The target is the retrovirus-related pol polyprotein from transposon gypsy of Plakobranchus ocellatus.

Target sequence: MTLNYFNTEKATTIEVDSSLVGMGASLIQEGRPIAFASKFMTETESRYANIKRELLAVVFALERFHTYVYGKHVTIFSDHKPLENIQYKNLAKAPPRLQRLLLRIQPYNSKQTWKRHDLC

Starting minibinder sequence: HDDDDAEAEAAIRRMARALKAHMRSQGIDPNNPRDRELAAVLLRIFRRIARRLGISSSVAVRIILELL

All structures and outcomes described here are computational predictions, not measurements.

The first step substitutes V41→Y/I45→H/I49→T in the binder, and predicted binding is far weaker. In the parent sequence, these second-helix residues lie against the target: V41 on D17, S18 and M23, I45 on E15, D17, G24 and A25, and I49 on I28. The variant cannot be placed with confidence, so no single substitution can be blamed, and the parent stays.

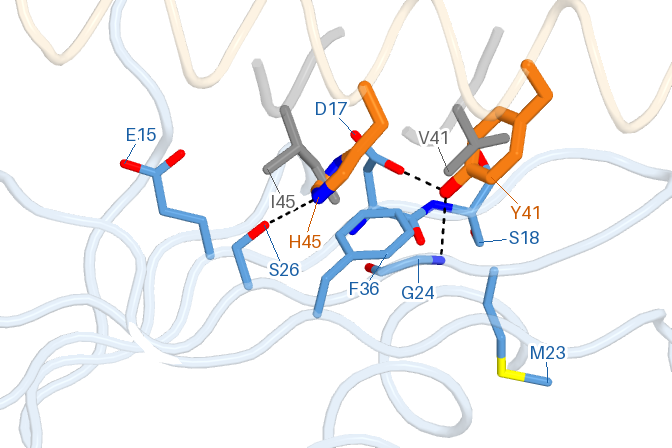
V41→Y/I45→H near target E15, D17, S18 and M23, with old side chains gray, new ones orange and target residues blue. Each close-up shows one of several predicted models, with close polar atoms joined by dashes; some don't hold up in repeat predictions, and the text doesn't count them.

With R14→Y/Q26→N/I49→M, the design ranks about the same. Binder Y14 removes a positive charge near target R32 but makes only glancing contacts, and N26 has no lasting partner. M49 extends its packing from target I28 to E15 and F36, while binder M15 loses F36. These changes may offset one another, and none is kept.

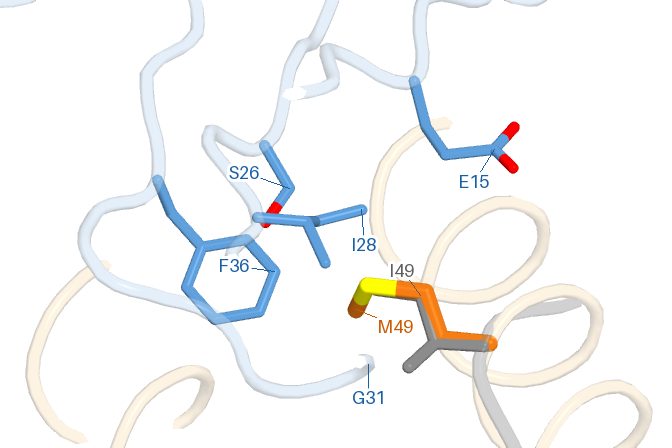
I49→M beside target E15, I28 and F36.

E7→R/Q26→E also leaves predicted binding essentially unchanged. Binder position 7 has no steady contact with either charge, and position 26 only grazes target S38 before and after. Such peripheral sites appear to tolerate changes in charge, and the parent sequence is retained.

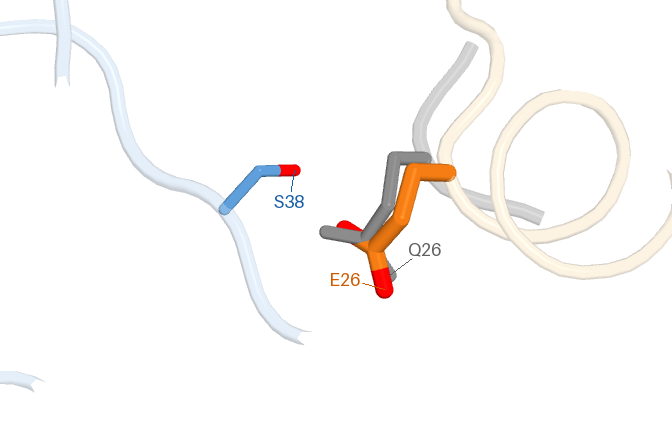
Q26→E near target S38.

The next step, L42→A/R51→I, underperforms badly in silico. Binder L42 rests on target S38, whereas the much smaller alanine contacts F36 instead. I51 merely brushes target C120, and binder M15 and I45 lose their packing on target F36 and E15, respectively. Lost bulk at position 42 is a plausible cause, although it is not tested alone.

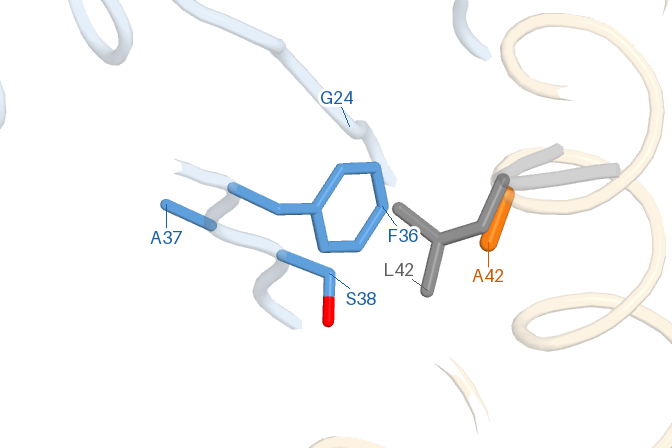
L42→A beside target F36, A37 and S38.

I45→V/S56→P ranks level with the parent sequence and is not adopted. The shorter valine keeps target E15 but gives up D17, G24 and A25, while binder A18 and I49 pick up target F36 and E15. Binder position 56, in a loop, stays clear of the target. Position 45 can apparently lose a methyl group at little cost.

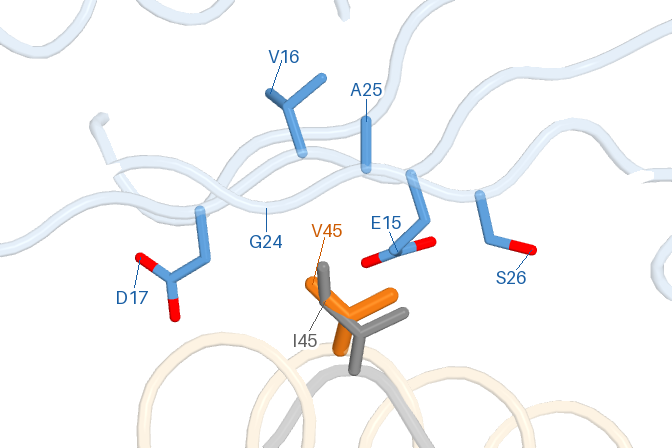
I45→V near target E15, D17, G24 and A25.

Predicted binding again holds steady with D35→E/L38→M, so the parent stands. Methionine covers the same target residues as binder L38, namely G22, S38, K39 and F40, as suits a hydrophobic side chain of similar size. Binder E35 reaches target F40 more fully than aspartate does, but binder V41 loses target M23.

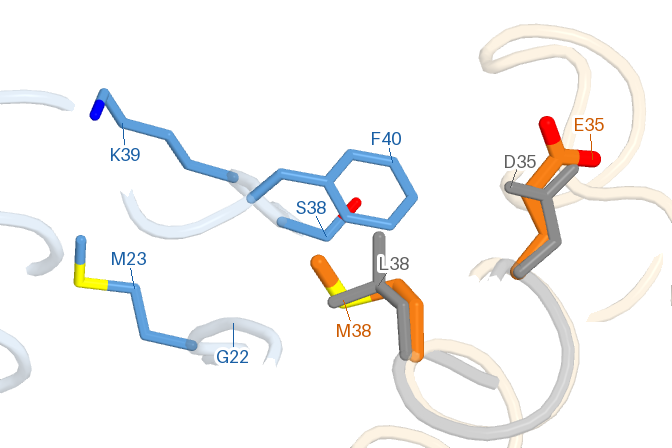
L38→M/D35→E beside target G22, S38, K39 and F40.

D35→A/L42→Y ranks far worse. Binder position 35 still only skims target F40. Y42 adds packing on target F36 and hydrogen bonds to the backbone of A37 and S38, yet binder L38 loses target K39 and binder V41 loses M23. The large ring may displace its neighbors, so added hydrogen bonds need not mean a better fit. Together with the alanine result, this suggests that position 42 prefers an intermediate size.

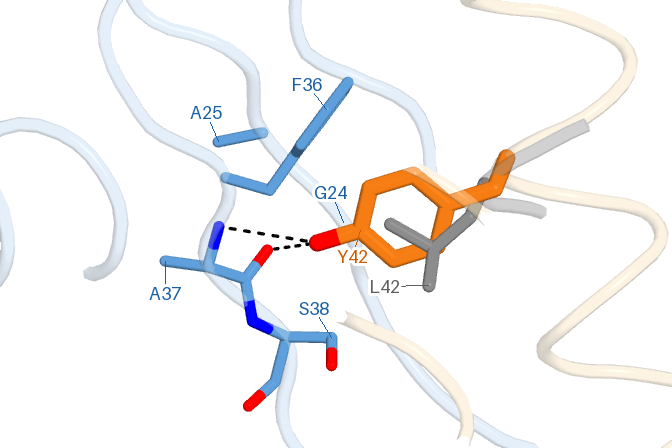
L42→Y against target F36, A37 and S38.

For M15→F/E37→L/I45→E, predicted binding is much weaker. Binder F15 keeps target P33 and F36, and L37 keeps target V21. The conspicuous change is E45, which puts a carboxylate next to the acidic target residues E15 and D17 and loses most of the isoleucine's packing. Charge repulsion is the likeliest explanation, though the other substitutions may contribute.

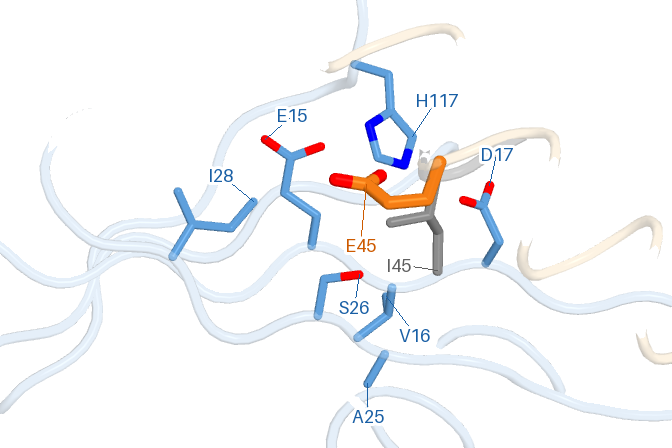
I45→E near target E15, D17 and A25.

R14→E/H22→L/E37→W falls well below the parent sequence in silico. Binder E14 finds no stable partner, and W37 stays on target V21. In the first helix, H22 packs on target F36 and A37 and hydrogen bonds to S38, whereas leucine packs on M1 and F36 and cannot form that side-chain bond. Losing this polar anchor may account for part of the drop.

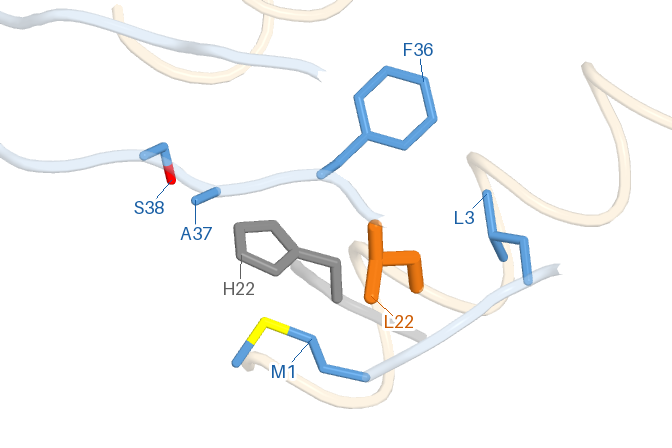
H22→L near target M1, F36, A37 and S38.

The substitutions L38→I/R51→L/L53→M make no appreciable difference to the ranking and are set aside. Binder I38 loses target S38 but holds G22, K39 and F40. L51 gains target L119, and M53 remains marginal, near target G31 and R32. Position 38 thus accepts another sizable hydrophobic residue.

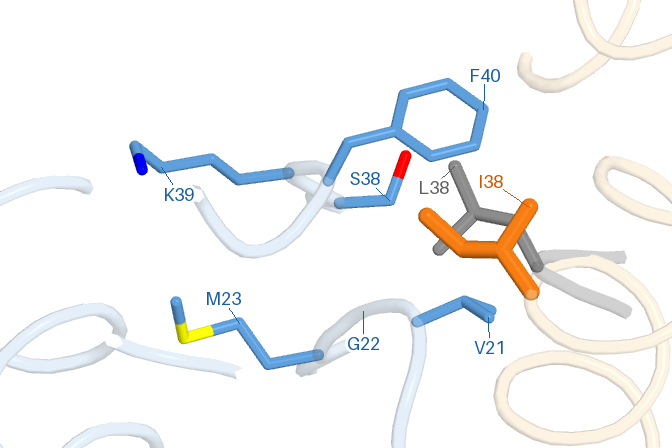
L38→I beside target G22, S38, K39 and F40.

With E37→T/L38→A, predicted binding is weaker. Binder T37 still meets target V21, but A38 retains only target F40, which binder R34 no longer packs against. Since methionine and isoleucine are tolerated at position 38, alanine is probably too small to cover this patch.

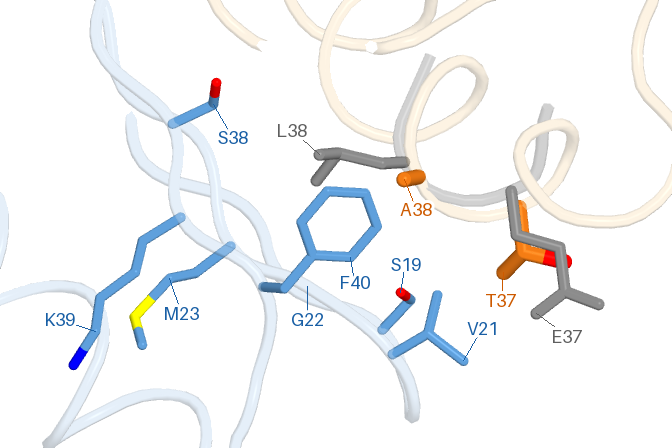
L38→A/E37→T near target V21, G22, S38 and F40.

M15→H/I49→Q outperforms the parent sequence in silico and replaces it. Binder H15 keeps target P33 and trades F36 for I28. Q49 preserves the packing on target I28, and its amide adds a hydrogen bond to S26, which isoleucine cannot offer. Along the first helix, binder R14 gains target P33, A18 gains F36, and H22 bonds to the F36 backbone. The benefit cannot be assigned to either substitution alone.

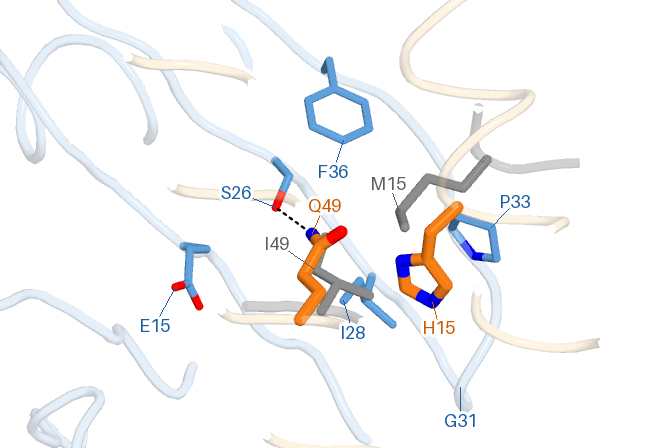
I49→Q/M15→H around target S26, I28, P33 and F36.

Predicted binding is stronger with A11→L/A18→L, and both substitutions are carried forward. Binder L11 comes just within reach of target G31, R32 and P33. Where binder A18 meets only target F36, leucine spans P33, I34 and F36. Fuller coverage of this hydrophobic stretch is a reasonable explanation, although the two leucines arrive together.

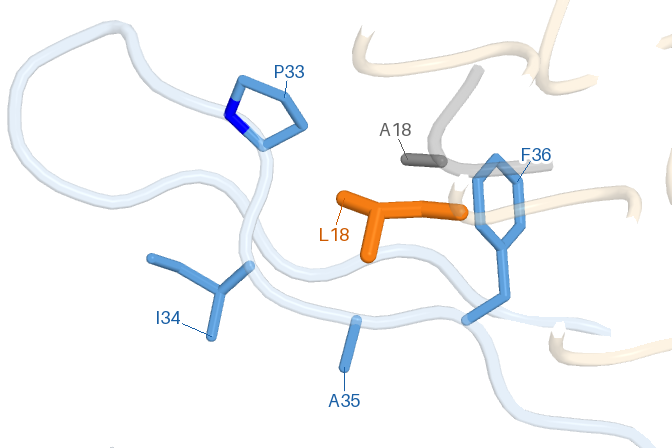
A18→L against target P33, I34 and F36.

R14→A/R48→K ranks alongside the parent sequence, which is kept. Binder A14 still packs on target P33 and removes the like charge near R32. K48 preserves salt bridges to target D17 and D79, but lacks the arginine's bridge to E15 and its hydrogen bond to the V16 backbone. Binder Q49 also loses its bond to target S26. These lost interactions seem either dispensable or compensated.

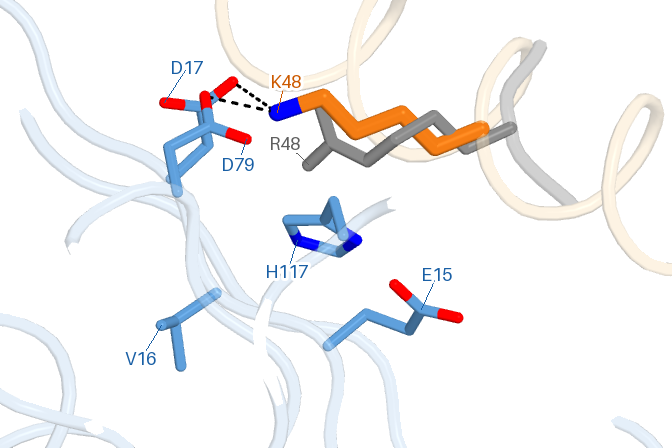
R48→K near target E15, D17, D79 and H117.

The step L18→K/L19→I sharply weakens predicted binding. In the parent, binder L18 covers target P33, I34 and F36, and L19 also leans on F36. Neither replacement keeps a steady contact. A charged lysine is poorly suited to that nonpolar surface, and the β-branched isoleucine may disturb the fit further.

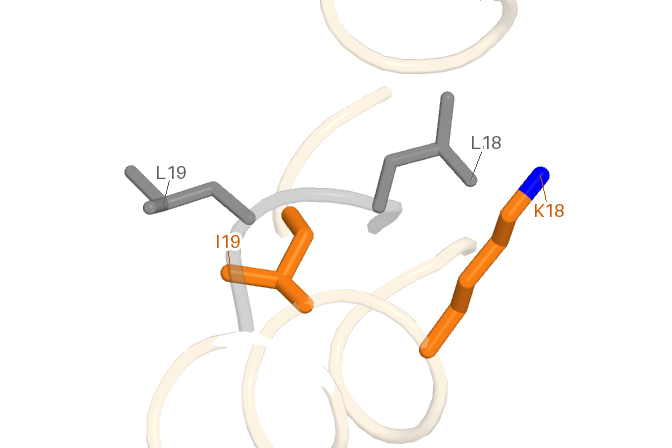
L18→K/L19→I, with the old binder laid onto the new pose and no target residue close enough to be drawn.

I45→V/R48→N/Q49→Y ranks better and becomes the parent sequence. Binder V45 packs on target E15, D17, A25, S26 and F36. Y49 exchanges the hydrogen bond to target S26 for one to the G31 backbone, and packs on I28 and P33. Binder H15 now bonds to target S26 and packs on F36. N48 gives up the arginine's salt bridges, so those are not required here. Because valine at 45 brings no gain in an earlier background, the advantage may lie with the other substitutions or with the combination.

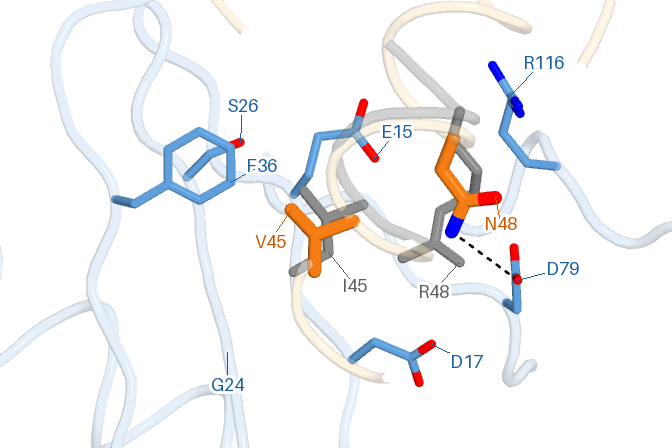
I45→V/R48→N near target E15, D17, S26 and D79.

L11→V/L38→S/F46→V underperforms by a wide margin in silico. Binder V11 shifts from target R32 to P33, and V46 packs on target F36. Serine at binder position 38 only grazes target V21 and F40, where leucine packs on G22, S38 and F40. Binder R34 also loses target F40, and binder H22 its bond to the F36 backbone. As with alanine, too small a side chain at 38 is a likely contributor.

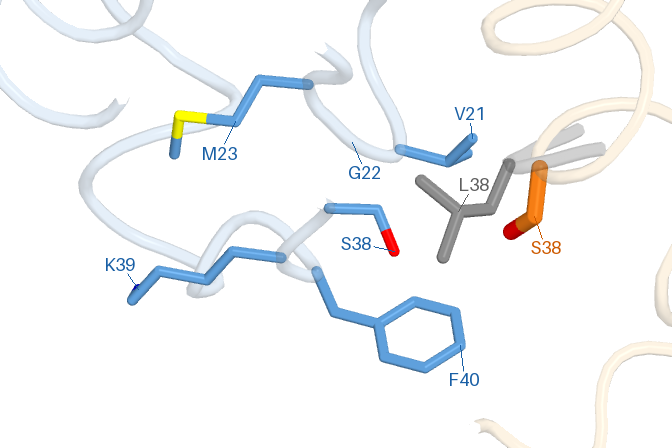
L38→S near target V21, G22, S38 and F40.

The best design overall carries A11→L/M15→H/A18→L/I45→V/R48→N/I49→Y. It ranks far better than the start, and its interface is predicted with confidence.

Final sequence: HDDDDAEAEALIRRHARLLKAHMRSQGIDPNNPRDRELAAVLLRVFRNYARRLGISSSVAVRIILELL

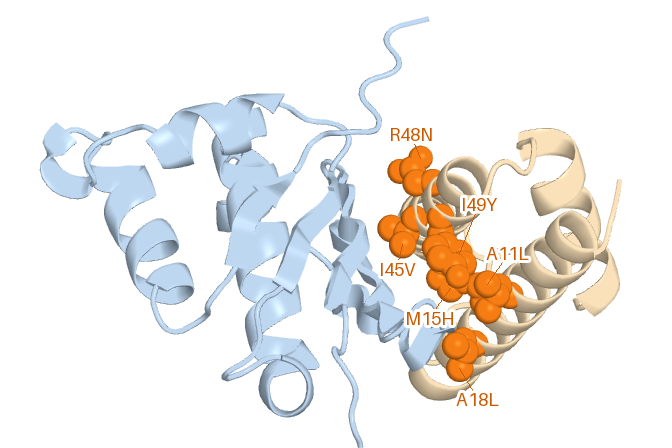
The final complex, with the target pale blue, the binder pale orange and side chains that differ from the start as orange spheres.

For this target, the predictions favor two binder helices laid across its strands. The first covers target P33, I34 and F36 with leucines at 18 and 19, flanked by histidines at 15 and 22 that hydrogen bond to target S26 and S38. The second does best with a sizable hydrophobic residue at 38 against target G22 and F40, leucine at 42, and compact aliphatic residues at 41 and 45. At 49, tyrosine suits the site by packing on target I28 and P33 while bonding to the G31 backbone. Binder R44 and R52 pair with target D17 and E15, though neither is varied, and position 48 need not be charged.

The predictions disfavor designs with a small residue at 38, alanine or tyrosine at 42, an acid at 45, lysine at 18 or leucine at 22. Each of these appears alongside other substitutions, so its individual cost remains an inference.